# Fitting a nanobody to a dehydratase medium subunit

The surface in question is a patch where the end of a helix, short stretches of strand and several loops meet, mixing oily side chains with charged and polar ones. It belongs to our target, the dehydratase medium subunit from Eubacteriales.

Target sequence: MKYHKYEKPSIYIYYSSEIKDISTFNHVLFGIEEEGIPYEVREHKESHSFELSYKAAQDSRLAVGIGIHGSGKITLTFNKLKKGENLFVTTLDSGEEILRNLGANAGRLVKGIAFK

Starting nanobody: QLQLQESGPGLVKPSETLSLTCTVSGGSDSSGFYFDGWIRQPPGKGLEWIGHINQFGYTYYNPSLENRVTISVDTSKNQFSLKLSSVTAADTAVYYCARQAISVRGGSLELKEYRGQGTLVTVSS

A model of the two together, with the target as the first chain:
Amino acid sequence: MKYHKYEKPSIYIYYSSEIKDISTFNHVLFGIEEEGIPYEVREHKESHSFELSYKAAQDSRLAVGIGIHGSGKITLTFNKLKKGENLFVTTLDSGEEILRNLGANAGRLVKGIAFK
Amino acid sequence: QLQLQESGPGLVKPSETLSLTCTVSGGSDSSGFYFDGWIRQPPGKGLEWIGHINQFGYTYYNPSLENRVTISVDTSKNQFSLKLSSVTAADTAVYYCARQAISVRGGSLELKEYRGQGTLVTVSS
Repeated sequence: MKYHKYEKPSIYIYYSSEIKDISTFNHVLFGIEEEGIPYEVREHKESHSFELSYKAAQDSRLAVGIGIHGSGKITLTFNKLKKGENLFVTTLDSGEEILRNLGANAGRLVKGIAFK
Repeated sequence: QLQLQESGPGLVKPSETLSLTCTVSGGSDSSGFYFDGWIRQPPGKGLEWIGHINQFGYTYYNPSLENRVTISVDTSKNQFSLKLSSVTAADTAVYYCARQAISVRGGSLELKEYRGQGTLVTVSS
């Protein structure tokens, strides 16, 4: 698994420690890559996906965060939403197209273009 | 209410750089995620999106123009700018600055656009 570290502002993806293999959510990353937006993936210690995505959006210089929790829940938000408010919600078992669309929509939010 | 006003030269010589500034005033819309950008309308044609910059500095440009376009922000002056290099007569147009804001109300996305009055820029010798 290859992670890109950019000098540029990036979308942040925070995942919980129960996820042992980042390849579990590769299709989310592929969606962001298709939109051409830098991203960073980091492990964080939170109890819920919405806490992970909230913190990621606050830390992201692009103000977009994705939280991926070991329960399988995935949330996408931006820094102006309250904790627990999410723009999109899905699960790890929802299929590769849905995961890829979630990642693409993070990039599309940055670009200001229509969501998938 | 939020107001946008374009400023800059109305006449630009071929091969030079078109430079415009948009000043944002008249209120605060602190909600949502927003993008500041530029649209143009050549004489007798439809609107053409040029590009925008989000509030954190990320830019996205029309691919047909991206080699010649720079959009930047001066947050200390509540301004953003357009530079379009190597202009030709085809770049003659009314130029509008705009802000698009994304917010969430009742679990649904809402989009709002604020647009300036427009300024004619003529490219001529």

All structures and outcomes here are model predictions, so experiments might tell a different story. Numbering runs sequentially along each chain and follows no antibody scheme. Residues belong to the binder unless marked as the target's, and the edits fall in its binding loops, CDR1, CDR2 and CDR3. Each round edits the running best.

## Round 1: F35D + F56L

The starting design has no reliable modelled placement on the target. What if F35 in CDR1 becomes aspartate and F56 in CDR2 becomes leucine?

Prediction: The pair underperforms in silico, and the starting design stays. Placement remains uncertain, so contacts cannot explain the result.

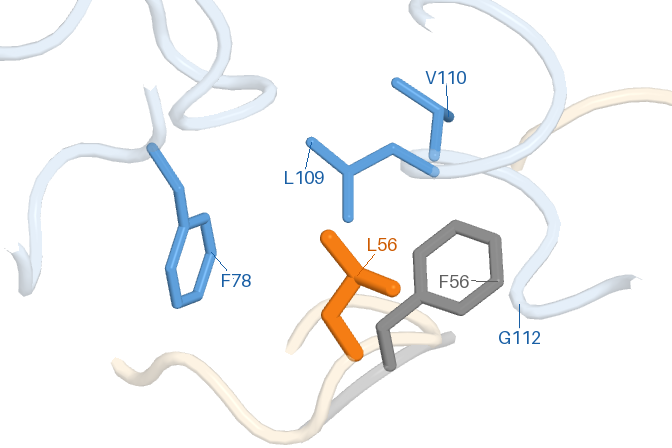
F56L near target F78, L109, V110 and G112, with the old binder overlaid on the new pose, the old side chain gray, the new one orange and target residues blue. The close-ups each come from a single predicted structure, whose polar contacts are dashed; some don't hold up in repeat predictions, and the text doesn't count them.

## Round 2: F35E

F35 has no dependable contacts to lose. How does glutamate, a longer acid than aspartate, fare there?

Prediction: It comes out behind, still without a settled placement. A negative charge may be a poor substitute for this ring.

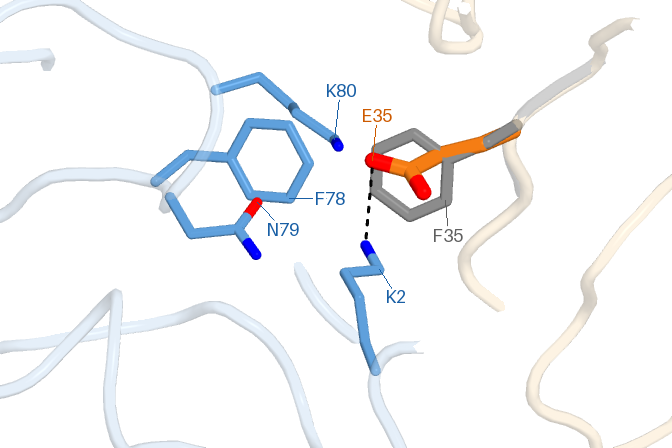
F35E with target K2, F78, N79 and K80, the old binder overlaid on the new pose.

## Round 3: N54L

N54 in CDR2 has no clear partner either. What happens when its polar amide gives way to oily leucine?

Prediction: The variant is less likely to bind, by the model, and is dropped. Its position is too uncertain to show why.

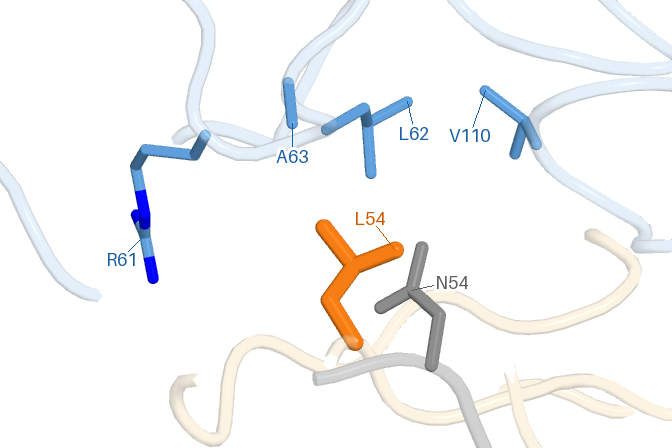
N54L with target R61, L62, A63 and V110.

## Round 4: F35Y

Tyrosine keeps the ring of the still unplaced F35 and adds a hydroxyl. Does that matter?

Prediction: F35Y comes out far ahead and becomes the running best. The nanobody now has a defined placement, with Y35 hydrogen bonding to the backbone of target L109 and resting against target G112. Helix ends often leave backbone groups without partners, and the hydroxyl probably satisfies one.

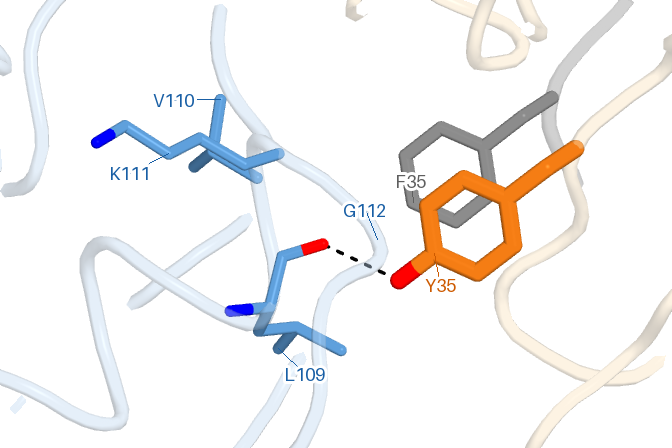
F35Y with target L109, V110, K111 and G112.

## Round 5: I102M

I102 in CDR3 leans on target F115. How does a longer, unbranched methionine compare?

Prediction: It falls far behind, so isoleucine stays. M102 touches target F78 and L109 instead of F115, while the binder's own L109 replaces V104 against target L87. The extra reach may upset how CDR3 sits.

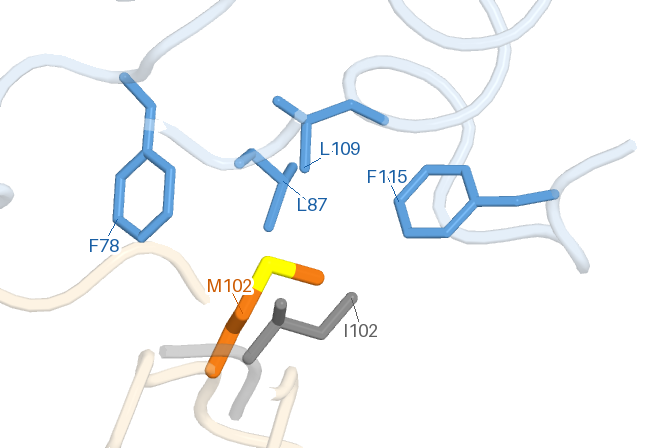
I102M with target F78, L87, L109 and F115.

## Round 6: G32A + L109I

G32 in CDR1 grazes target F78 and K80, and binder L109 in CDR3 lies against target F115. What comes of adding a methyl to one and moving the branch of the other?

Prediction: The pair outperforms the running best in silico, and both edits carry forward. A32 still only grazes the same residues, I109 meets target L87 and F88, and F56 shifts from target L62 to N79. Isoleucine may fit the oily strand better, or alanine may steady CDR1, but their effects cannot be separated.

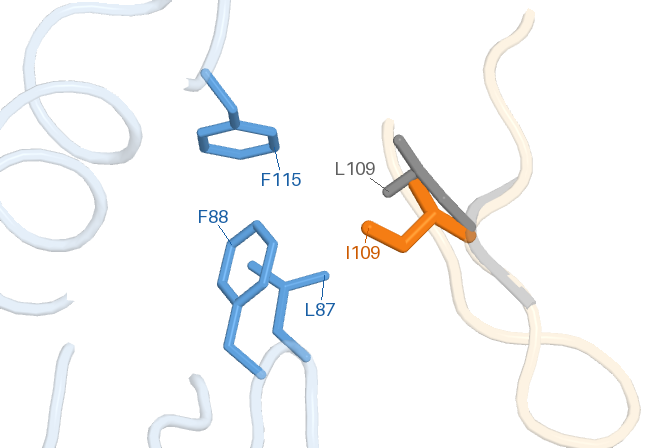
Binder L109I with target L87, F88 and F115.

## Round 7: F33V

F33 in CDR1 touches target F78 and L109. What does the smaller valine do here?

Prediction: Binding becomes less likely, by the model, and F33 stays. V33 keeps target F78 but loses L109, while F56 picks up target F78 and K80. Valine seems too short to span this hydrophobic patch.

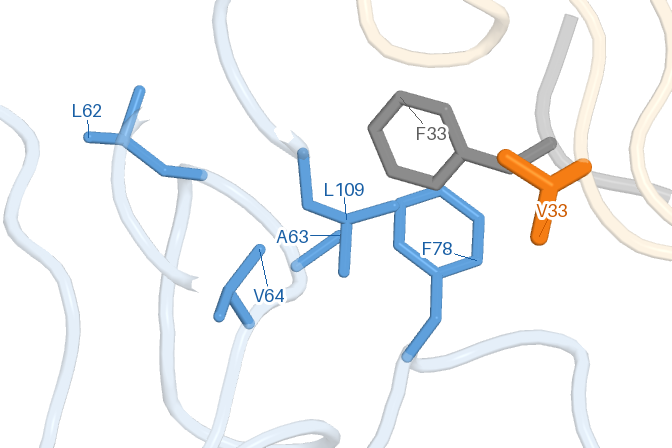
F33V with target L62, A63, V64, F78 and L109.

## Round 8: Y35F

Y35 now sits against target L109 and G112 and hydrogen bonds to the former's backbone. What if its hydroxyl is removed at this stage?

Prediction: The reversal underperforms badly in silico and is discarded. F35 still meets target G112 but loses both the bond and the packing with target L109, which supports reading the hydroxyl as an anchor.

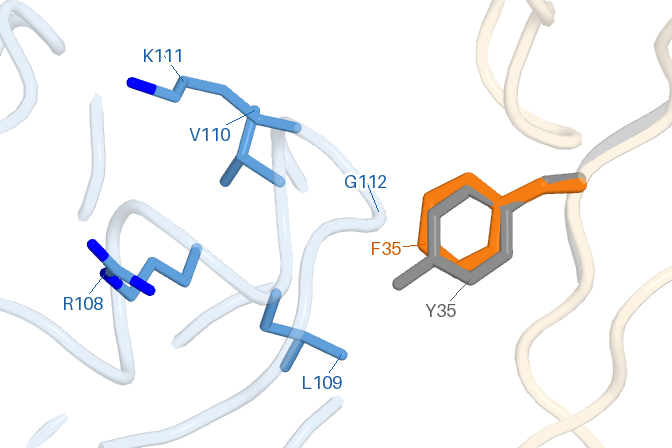
Y35F with target R108, L109, V110, K111 and G112.

## Round 9: Q100R

Q100 in CDR3 makes no consistent contact with the target. Does a long, positively charged arginine change things?

Prediction: The two designs come out about level, so Q100 stays. R100 hydrogen bonds to the backbone of target G112, but the cost of pinning down a flexible, well-hydrated side chain may cancel the gain.

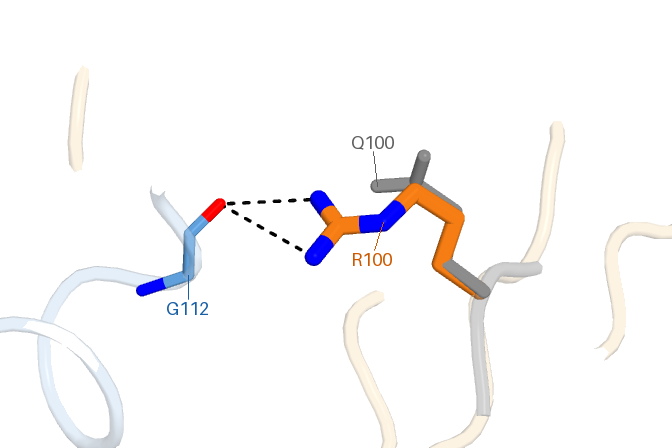
Q100R with target G112.

## Round 10: Y60G + V104Y

Y60 in CDR2 covers target K111 and I113, while V104 in CDR3 contacts target L81 and L87. What follows from removing one ring and adding another?

Prediction: This design is far less likely to bind, by the model, and neither edit is kept. G60 only brushes target K111, and Y104 touches target L81 and E85, leaving L87. Nearby contacts rearrange too, with Y58 moving from target K111 to L62. Lost packing at 60, excess bulk at 104 or both could be responsible.

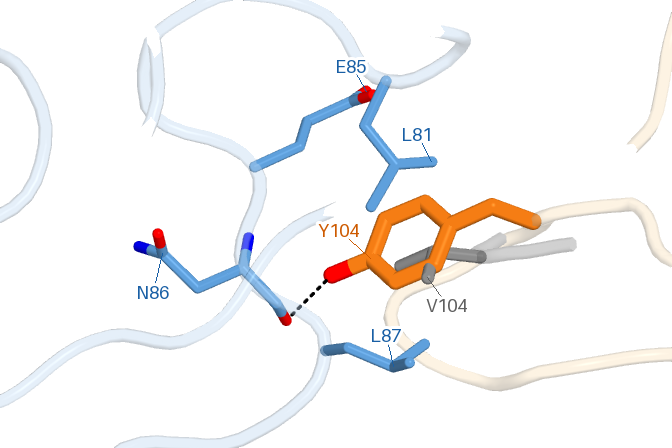
V104Y with target L81, E85, N86 and L87.

## Round 11: F33N + I102V

F33 rests on target F78 and L109, and I102 on target F115. How does the binder respond to a polar residue at 33 and a shorter one at 102?

Prediction: It comes out far behind, loses its reliable placement and is set aside. Weakening both hydrophobic contacts is a plausible cause, though neither edit can be singled out.

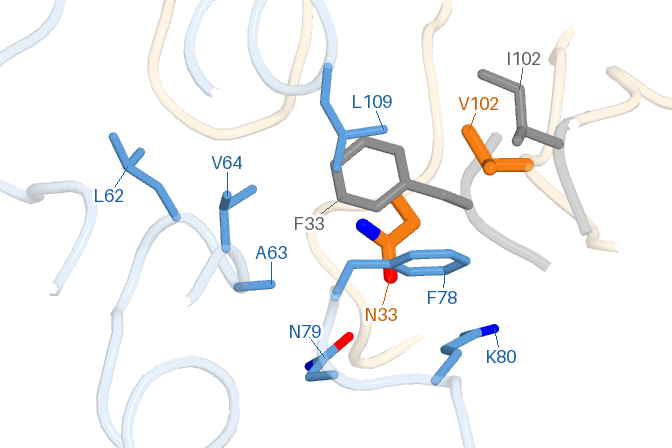
F33N + I102V with target residues including L62, V64, F78 and L109.

## Round 12: H52L

H52 in CDR2 hydrogen bonds to the backbone of target K111 and lies against target G112. What is the effect of leucine?

Prediction: H52L underperforms by a wide margin in silico, so histidine stays. The model can no longer place the binder with confidence. Leucine's side chain cannot hydrogen bond, which suggests that another backbone anchor has been lost.

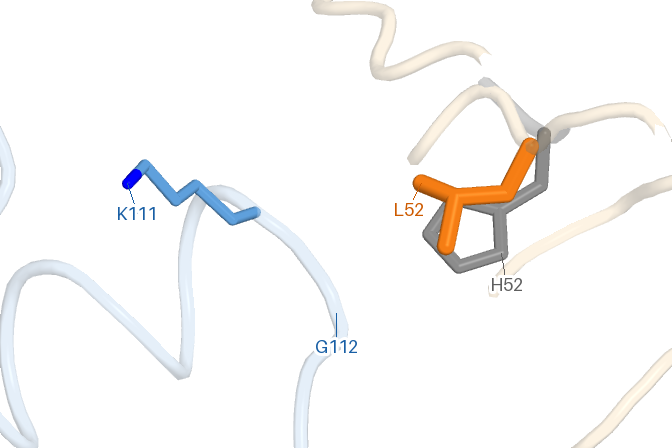
H52L with target K111 and G112, the variant overlaid on the earlier design's pose.

## Round 13: F56V

F56 in CDR2 contacts target A63 and N79. What happens when its ring shrinks to valine?

Prediction: F56V is more likely to bind, by the model, and joins the running best. V56 settles against target L62, while neighbouring Q55 gains hydrogen bonds to target N79 and K80 and packs against that lysine. The smaller residue probably gives Q55 room to reach this polar loop.

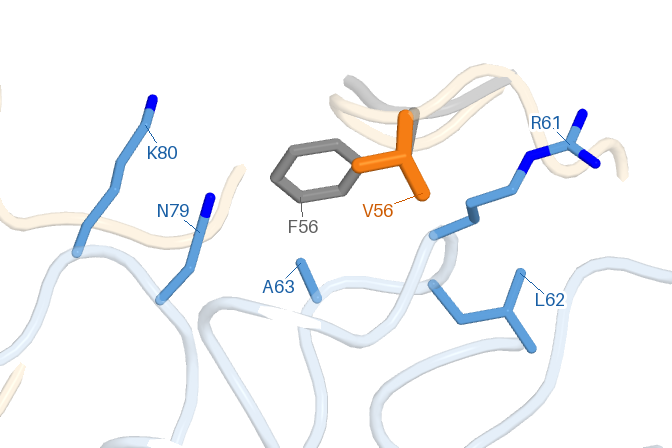
F56V with target R61, L62, A63, N79 and K80.

## Round 14: Y60N

The ring of Y60 lies across target K111 and I113. How does a small amide compare?

Prediction: It is roughly a tie, and Y60 stays. N60 gives up the packing but hydrogen bonds to the backbone of target K111, apparently an even trade.

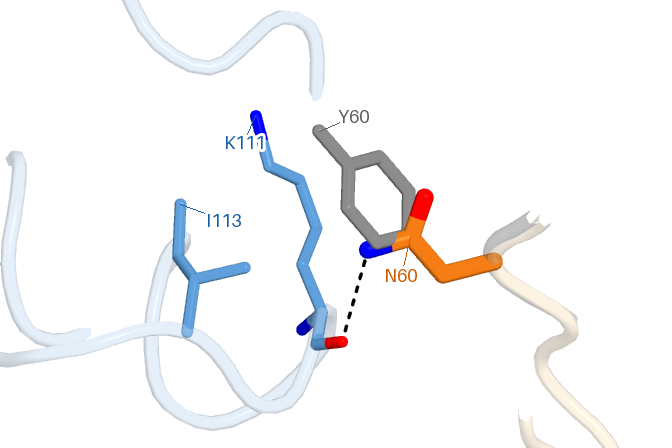
Y60N with target K111 and I113.

## Round 15: S30P

S30 in CDR1 only skims target K80. Does a rigid proline make a difference?

Prediction: Binding is about as likely as before, by the model, and serine stays. P30 skims the same residue, so this position seems peripheral.

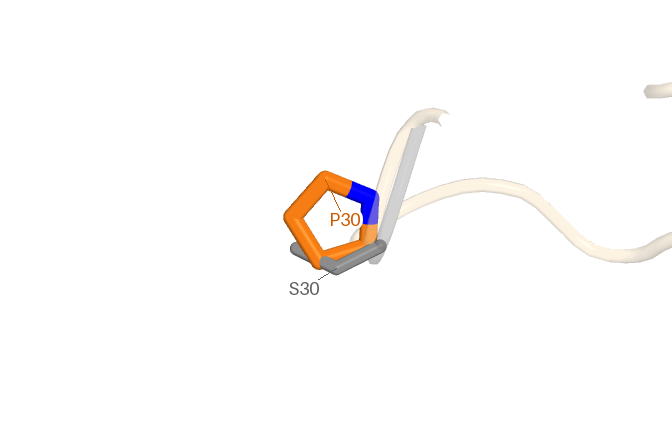
S30P, with no target residue near enough to draw.

## Round 16: I102F

I102 still leans on target F115. What if it becomes an aromatic ring itself?

Prediction: The variant comes out behind and is dropped. F102 touches target F78, L87, L109 and F115, but Q55 loses its hydrogen bond to target K80. As with methionine, a longer side chain here may gain contacts at the expense of the fit elsewhere.

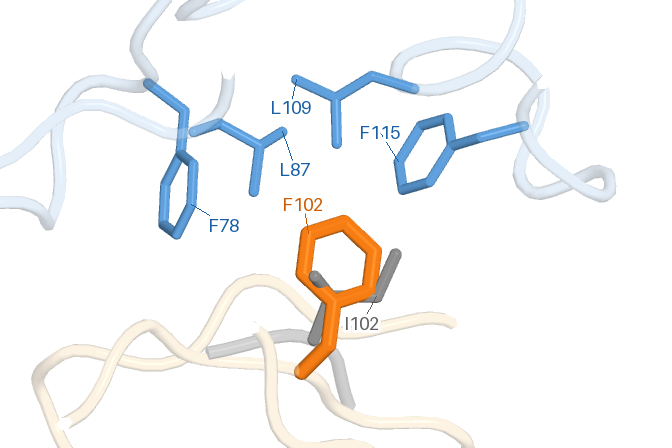
I102F with target F78, L87, L109 and F115.

## Round 17: S108Q

S108 in CDR3 has no lasting contact with the target. What does the longer glutamine do?

Prediction: Performance in silico is essentially unchanged, and S108 stays. Q108 finds no steady partner either, and probably faces solvent.

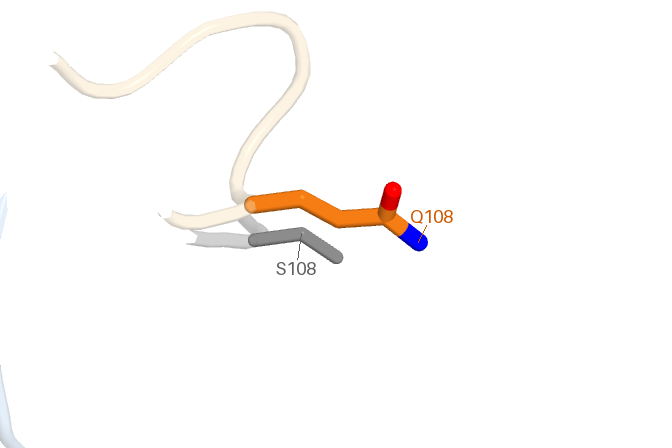
S108Q, with no target residue near enough to draw.

## Round 18: Q100R

With V56 in place, Q100 lightly brushes target G112. How does arginine fare in this setting?

Prediction: It again comes out about even and is not kept. R100 forms the same bond to the backbone of target G112, so an added hydrogen bond need not improve predicted binding.

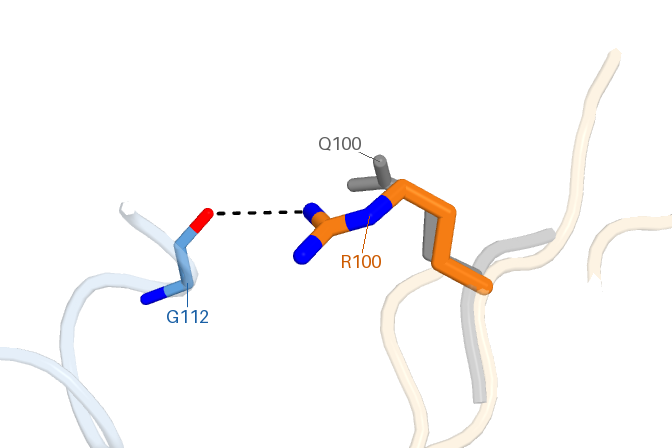
Q100R beside target G112.

## What this target wants from a binder

The overall best carries G32A + F35Y + F56V + L109I. It comes out far ahead of the start in the prediction, with a confidently modelled interface.

Final sequence: QLQLQESGPGLVKPSETLSLTCTVSGGSDSSAFYYDGWIRQPPGKGLEWIGHINQVGYTYYNPSLENRVTISVDTSKNQFSLKLSSVTAADTAVYYCARQAISVRGGSIELKEYRGQGTLVTVSS

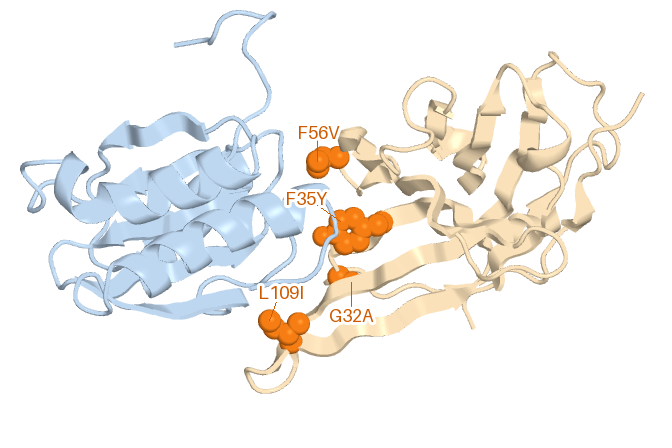
The final complex, with the target pale blue, the binder pale orange and side chains that differ from the start as orange spheres.

The predictions favor rings that can hydrogen bond to the target backbone around the helix end, from L109 to G112. Y35 and H52 do this, and nonpolar replacements at either fall far behind. N54 also bonds to this stretch, at target V110, which may be why leucine fares worse there. Alongside them, Y58 covers target I37, V110 and K111, and position 60 accepts tyrosine or asparagine.

On the target's hydrophobic patch, the model favors a careful match of size. That means aromatic F33 against target F78 and L109, and compact, branched I102 against target F115. V104 meets target L81 and L87, and I109 meets target L87, F88 and F115, though both positions are tested only in paired edits. At 56, a small valine beside target L62 appears to let Q55 bond to target N79 and K80.

The predictions argue against an acid at 35, a smaller residue at 33 and longer or bulkier side chains at 102. The edits tried at 30, 100 and 108 make little difference. Extra contacts alone are a poor guide here, and the favored designs keep the backbone anchors while fitting the oily patch without crowding it.